Editing a minibinder against a NifX family protein

The surface this binder covers is an exposed strand edge, the loops at either end of it, and parts of the neighbouring helices. It belongs to a putative Fe-Mo cluster-binding NifX family protein from Acetobacteroides, and the sequence shown may be a single domain of that protein. All structures and effects on binding here are a computer model's estimates, and none has been measured.

Target: MVLGMATSQNSVSAPIDMHFGRCSWFCVYDTGTGEVGFVKNTFTSSNDSAGVQVVEMLEKLGVTVVVAGRFGNRVVDMLKGKGIQLIVVSKEKSVEDIINRTKQSKEL

Starting binder, 69 residues: QIIPDYKKFLMRLRVYDKIADRYETLDVYFDKKDHSYDVYVDGDLVHWAKTKSGLLFFLFLFDEVEIIQ

The predicted pose of the binder on its target:
């Protein structure tokens, strides 16, 4: 499972961003390998297609689950069509909180 | 309700999120059209998964989970 987590900074301590398509960074976390990487969102200035372009980028990176504070309806439909799952989390959660929880679920 | 007919209600859960220090109520549906498990909070979609394993992964993000309906 490969998580694509929206964030405003390239740090695991950063909060999950409320905006999937316009956040500055994505944290890409492979739960199988434990690898953590950051990808800059180059589509932040796109008109109303930023979310679509982001989904296509994340799909090419092998992302199977996306995490953000909010998703637009068009993005939800596209994710379902591509078989990419979504998770909405509260802004109290950081990237690291999600990573730590996935590690705990594997040990249980 | 506004939930389409092709979405079948499965269960209602009460969950606790220790980080947010908040209880939430989740409504879980099976979408017969997409063959997915769709999860709502207050009418807003917060998760969907193709499999029960995907749904269980989402539920593991909470510290407590209780079926209430």

In the starting model, the binder's fourth strand runs beside target residues Q85 to V88, and its helix lies over target I87, R101 and S105. Acidic binder residues gather around target K80, while a binder loop reaches toward target E92 and K93. Each candidate makes one edit to the working design, meaning the best design so far, and is compared with it.

1. Does the A20N candidate lose or gain predicted affinity relative to the working design? It loses a great deal. Binder A20 sits in a loop and rests against target E92. With asparagine there, the model cannot place the binder reliably, so the new contacts are unknown. A spot that suits a methyl group may have little room for a larger, polar amide.

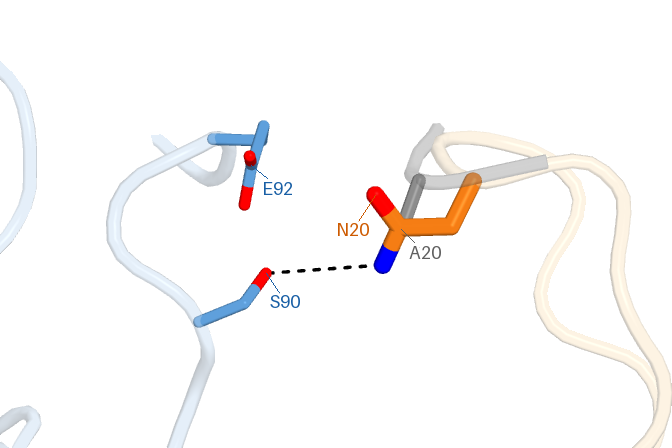
A20N is shown near target S90 and E92, with the old side chain gray, the new one orange and target residues blue, as in every close-up. Each close-up shows one of several predicted models, with close polar atoms joined by dashes; the discussion ignores those that don't recur across predictions.

2. What is the verdict on K50I? It is predicted to be detrimental. Binder K50, in the loop between the fourth strand and the helix, lies against target G83. The isoleucine candidate gives no trustworthy arrangement of the complex. One possibility is that this loop position prefers a flexible side chain with a water-friendly tip to a branched hydrocarbon.

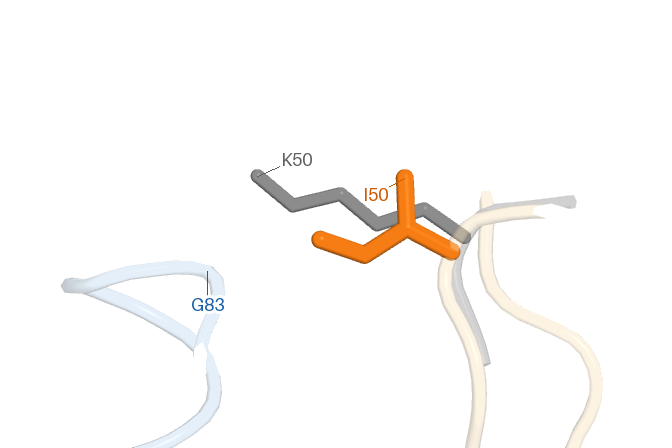
K50I is shown near target G83.

3. Is R22I bad news for binding? Yes, according to the prediction. Binder R22, on the second strand, forms a salt bridge with target E92. Isoleucine has neither the charge nor the reach to replace it. The binder's placement becomes uncertain, so the missing charge pair is a plausible cause that the model cannot confirm.

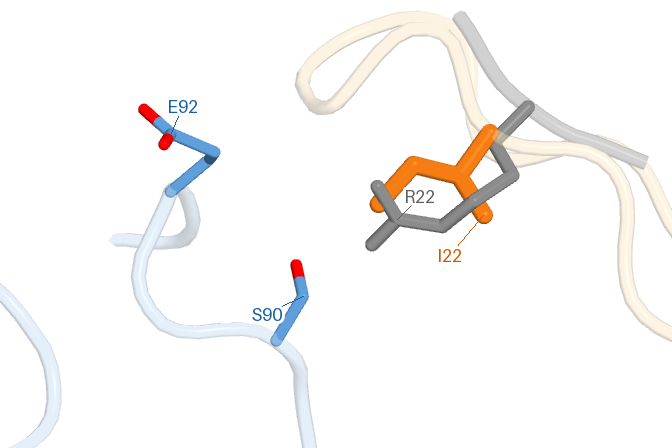
R22I is shown near target S90 and E92.

4. Is L61V expected to enhance or reduce affinity? It is expected to reduce it. Binder L61, on the helix, packs against target I87 and R101. Valine is still hydrophobic, but it is shorter and branches next to the backbone, which helices tend to disfavor. It may fail to fill the same space, though the modelled complex is too doubtful to show this.

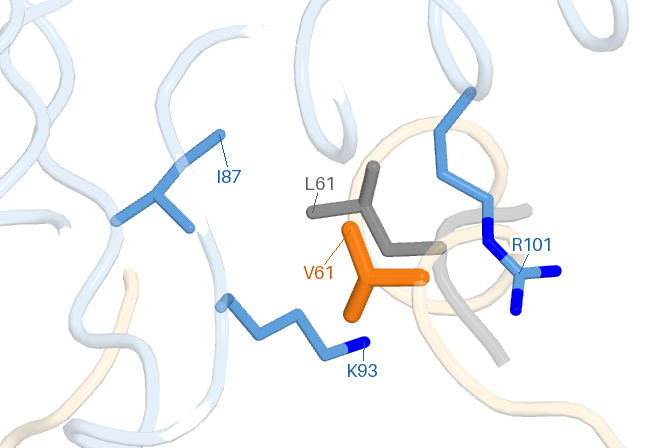
L61V is shown near target I87, K93 and R101.

5. What is R22M likely to do to binding? It is likely to diminish it. Methionine keeps much of arginine's length and flexibility but cannot form the salt bridge to target E92, and again no dependable complex emerges. Two differently shaped neutral side chains now fare worse here, which suggests that the positive charge matters.

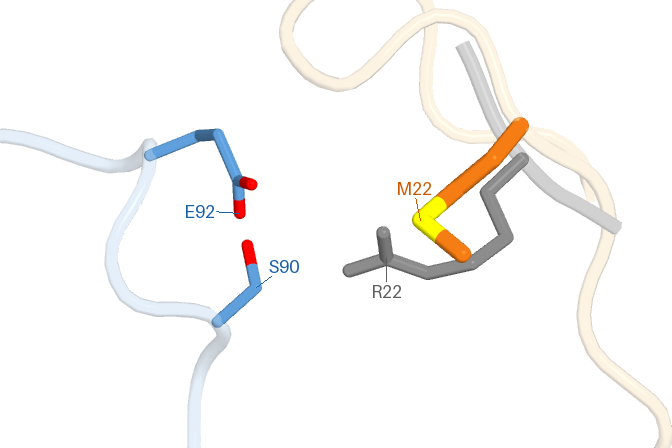
R22M is shown near target S90 and E92.

6. Is the interaction with the target likely to be reinforced by K50E? No, it is likely left about as it is. Glutamate only grazes target G83, where lysine rested against it. Elsewhere, binder A49 gains contact with target Q85, and binder S36 loses its hydrogen bond to target K80. Since reversing the charge is tolerated and isoleucine is not, this position seems to want polarity more than a particular charge. The working design keeps K50.

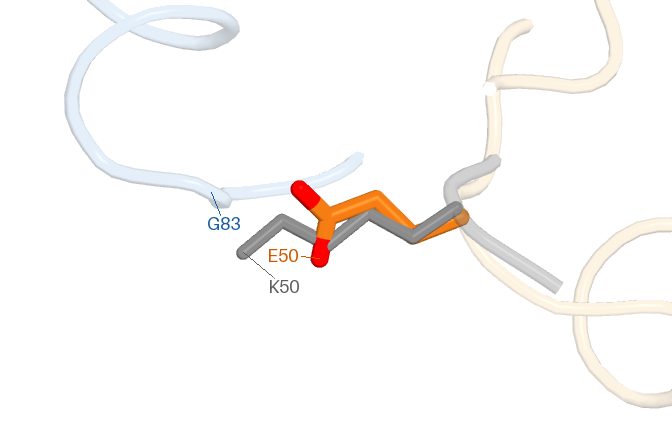
K50E is shown near target G83.

7. Does I19Y lose or gain affinity in the model? It loses heavily. Binder I19, in the loop beside A20, nestles against target E92, K93 and D97. Although these residues are charged, their carbon stems can accommodate a compact hydrophobic neighbour. Tyrosine's long, rigid ring may not fit among them, but the candidate has no reliable docked structure in which to check.

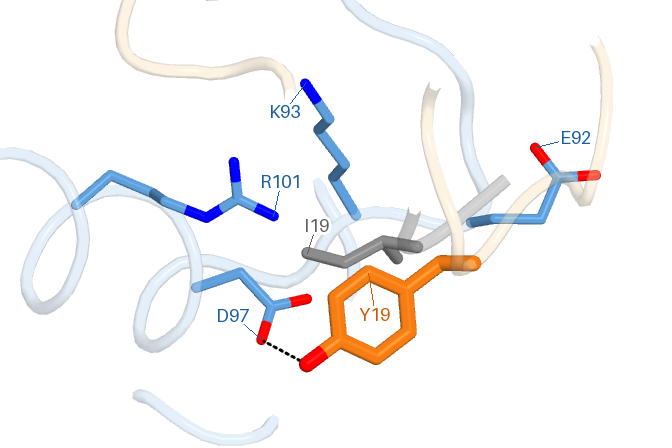
I19Y is shown near target E92, K93, D97 and R101.

8. What is the verdict on D38L? It is predicted to be strongly beneficial. Binder D38, on the third strand, forms a salt bridge with target K80, whereas leucine hardly touches that lysine. Binder D31 and D34 lose their salt bridges to K80 too, binder K7 no longer holds its like charge near it, and binder A49 settles against target Q85. These contacts do not fully explain so large a gain. Exposed salt bridges may be worth little here, and leucine, which suits a strand better than aspartate does, may steady the binder's sheet. D38L joins the working design.

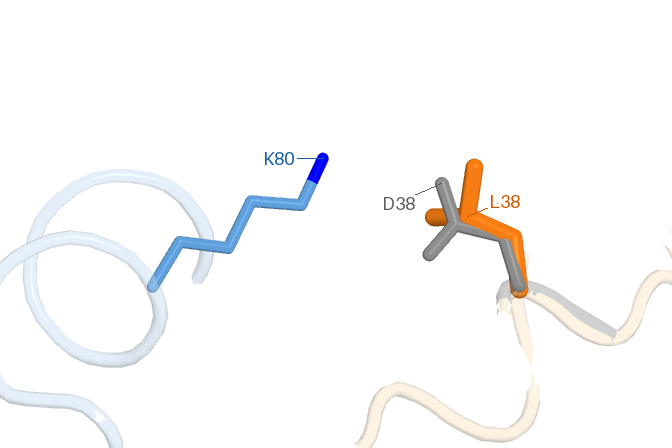
D38L is shown near target K80.

9. Is H47A bad news for binding? No, the prediction is good news. Binder H47, on the fourth strand, hydrogen-bonds to the backbone of target L86. Alanine gives up that bond and makes only slight contact with L86, while binder L61 regains the packing against target R101 seen in the starting model. Removing the ring may let the neighbouring strands and helix settle together more comfortably. H47A is carried forward alongside D38L.

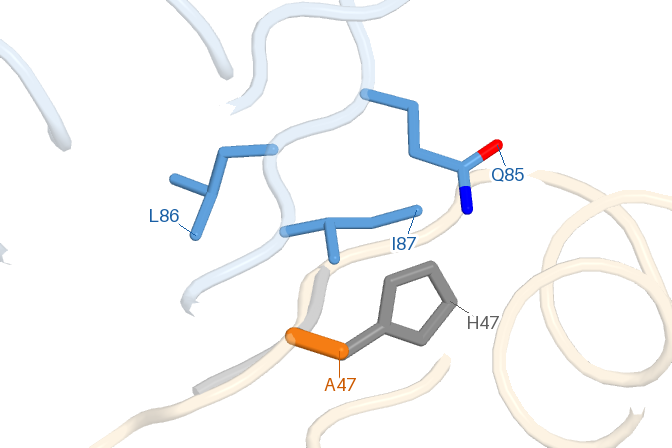
H47A is shown near target Q85, L86 and I87.

10. Is W48V expected to enhance or reduce affinity? It is expected to reduce it sharply. Binder W48, also on the fourth strand, spreads over target K80, G83, I84, Q85 and L86. Valine keeps the backbone hydrogen bond to L86, but its packing shrinks to K80 and L86. Binder D34 recovers its salt bridge with K80, and binder F60 trades a backbone hydrogen bond to target R101 for contact with target L108. Strand pairing alone appears insufficient without the broad cover of the indole ring.

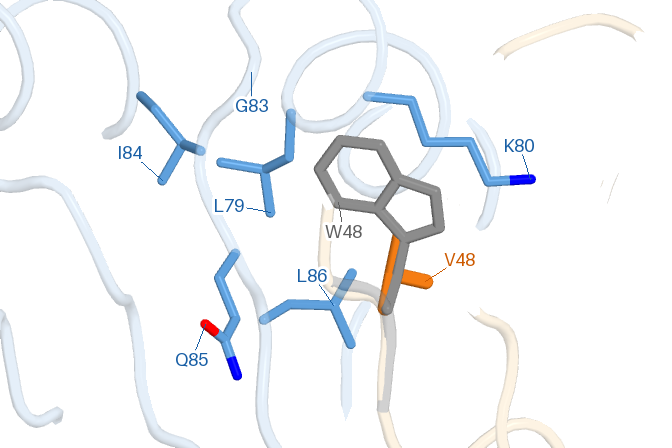
W48V is shown near target K80, G83, I84, Q85 and L86.

11. What is F60N likely to do to binding? It is likely to do next to nothing. Binder F60, on the helix, touches target S105 and makes a backbone hydrogen bond to target R101. Asparagine preserves both and adds a side-chain hydrogen bond to the R101 backbone, while binder K50 gains a backbone hydrogen bond to target Q85. The aromatic ring seems dispensable here, or else the new bonds offset its loss. The working design keeps F60.

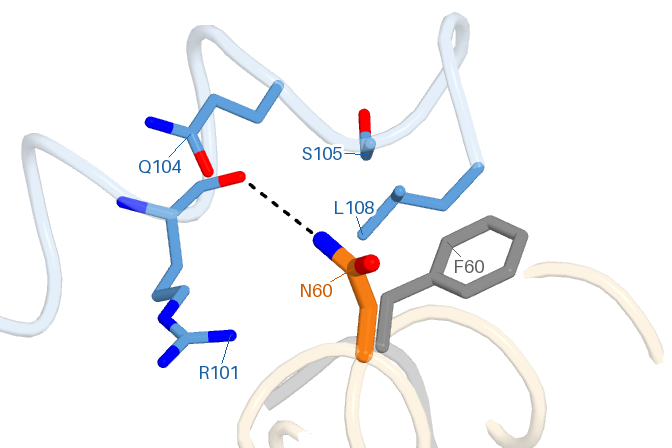
F60N is shown near target R101, Q104, S105 and L108.

12. Is the interaction likely to be reinforced by A20N, now that D38L and H47A are in place? No, it is likely to be severely undermined. This time the contacts can be read. Asparagine hydrogen-bonds to target S90 in place of alanine's packing against target E92, and binder R22 loses its salt bridge to E92. Binder L61 picks up a backbone hydrogen bond to target K93. The larger residue apparently disturbs the loop's fit around E92, at a cost the new bonds do not repay.

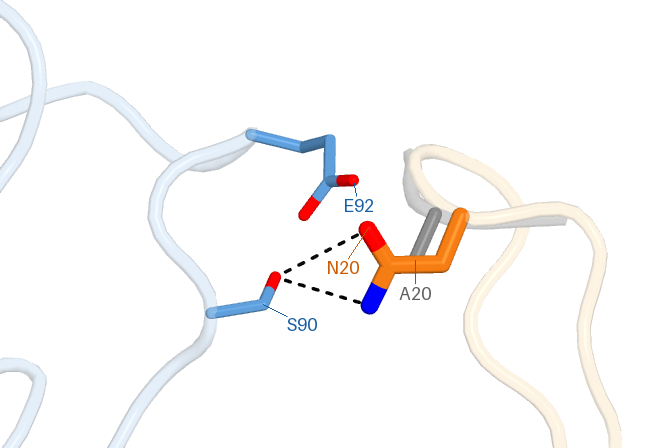
A20N is shown near target S90 and E92.

13. Does the D17P candidate lose or gain predicted affinity? It loses by a wide margin. Binder D17, on the first strand, forms a salt bridge with target K93. Proline cannot do so and merely brushes target R101. The adjoining loop suffers too, as binder I19 loses contact with target K93 and D97, and binder A20 with target E92. Proline removes a charge and constrains the backbone, and either change could unseat the loop.

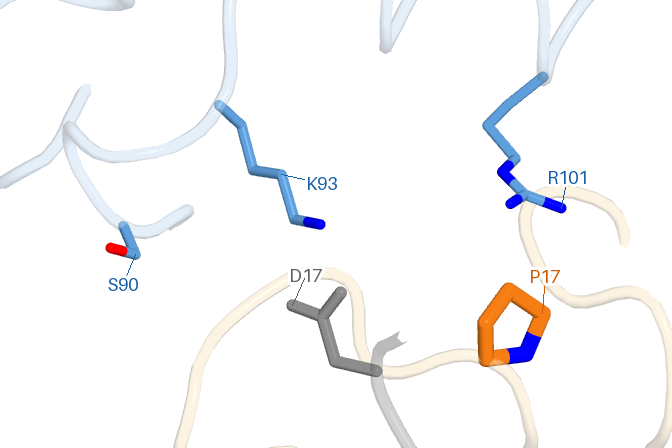
D17P is shown near target S90, K93 and R101.

14. What is the verdict on F58Q? It is predicted to be highly detrimental. Binder F58, on the helix, packs against the hydrophobic side chain of target I87. Glutamine scarcely reaches it, and a new contact between binder F60 and target L108 does not compensate. A polar amide is probably a poor substitute for a broad, nonpolar ring over isoleucine.

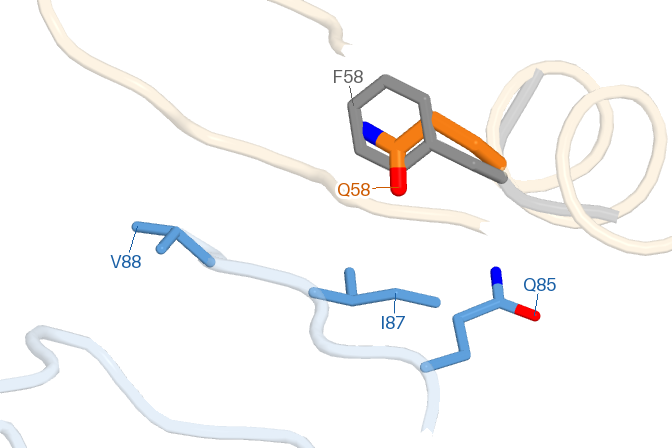
F58Q is shown near target Q85, I87 and V88.

15. Is A47V bad news for binding? No, it is predicted to be neither good nor bad. Like alanine, valine at binder position 47 makes only glancing contact with target L86, and binder K50 gains a backbone hydrogen bond to target Q85. Both small nonpolar residues seem acceptable, with no evident reward for the extra carbons. The working design keeps A47.

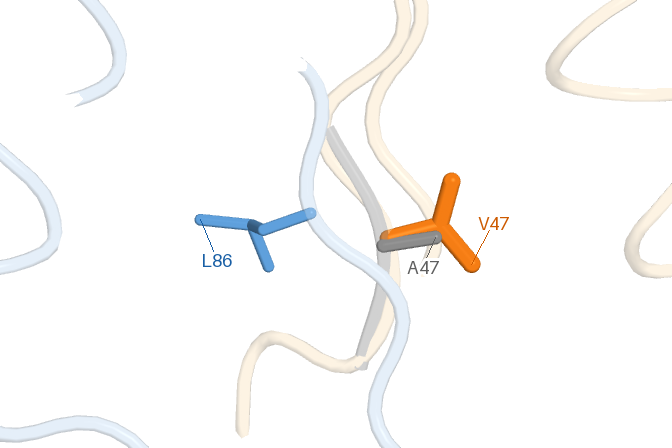
A47V is shown near target L86.

16. Is L61T expected to enhance or reduce affinity? It is expected to reduce it greatly. Threonine loses leucine's packing against target I87 and R101 and makes a backbone hydrogen bond to target K93 instead. Binder K50 exchanges its contact with target G83 for a backbone hydrogen bond to target Q85. Threonine and valine are both short and branched near the backbone, so their shared decline suggests that leucine's reach and shape matter. Threonine's polarity may add to the cost.

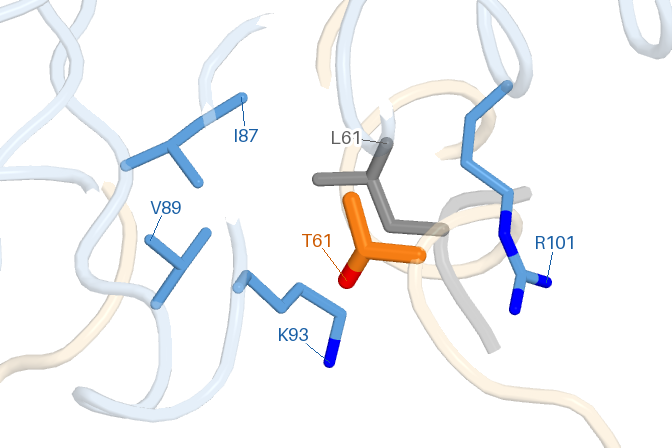
L61T is shown near target I87, V89, K93 and R101.

17. What is F58N likely to do to binding? It is likely to diminish it considerably. Asparagine still packs against target I87, as phenylalanine does. Binder K50 also gains a backbone hydrogen bond to target Q85, and binder F60 meets target L108, so the contacts alone do not explain the drop. Taken with F58Q, the result suggests that touching I87 is not enough, and that the side chain needs to be large and nonpolar.

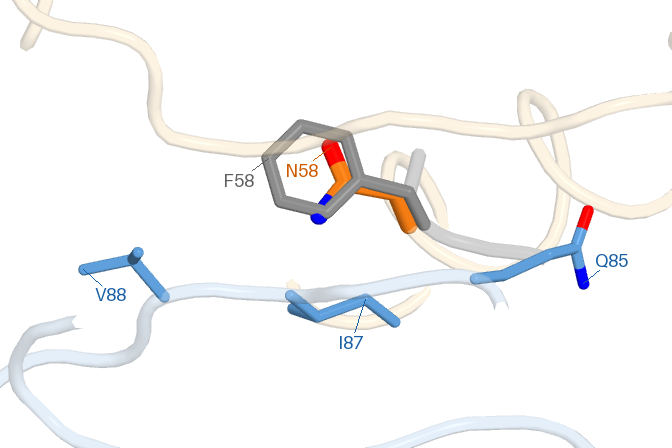
F58N is shown near target Q85, I87 and V88.

The best design overall is the ninth candidate, D38L/H47A. It is predicted to bind far better than the starting design, and its interface is modelled with confidence.

Final binder: QIIPDYKKFLMRLRVYDKIADRYETLDVYFDKKDHSYLVYVDGDLVAWAKTKSGLLFFLFLFDEVEIIQ

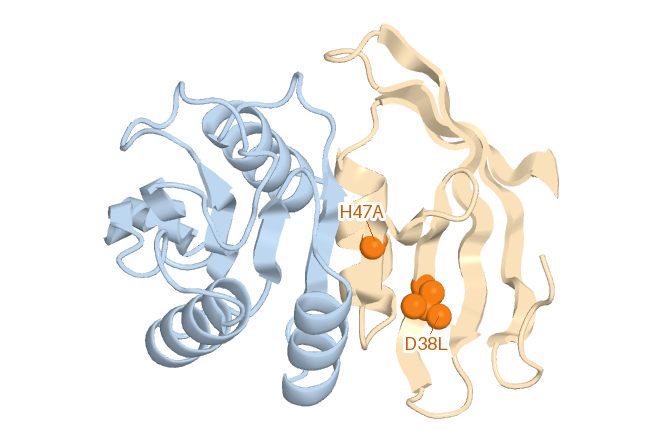
The whole final complex is shown with the target pale blue, the binder pale orange and the side chains that differ from the start as orange spheres.

What does this target want from a binder? The predictions favor a strand paired with its exposed edge and flanked by large nonpolar side chains. Binder V46 and W48 make backbone hydrogen bonds to target V88 and L86, and the W48 ring covers target K80 and G83 to L86. On the binder's helix, F58 and L61 cover target I87, and shorter or polar replacements fare worse. Binder F57 shares that patch, though no candidate tests it.

Around target E92 and K93, the predictions favor a compact I19, a small A20, a positive R22 and an acidic D17, the last tested only against proline. Binder position 38 does better with leucine than with an aspartate paired to target K80, and position 47 does well with a small nonpolar residue. There is more freedom at position 50, which accepts lysine or glutamate, and at position 60, which accepts phenylalanine or asparagine.

The predictions argue against enlarging the loop residues at 19 and 20, putting proline at 17, neutralizing 22, placing isoleucine at 50, or trimming 48, 58 and 61. They also caution against valuing every polar contact, since both retained edits give one up and several new hydrogen bonds bring no predicted gain.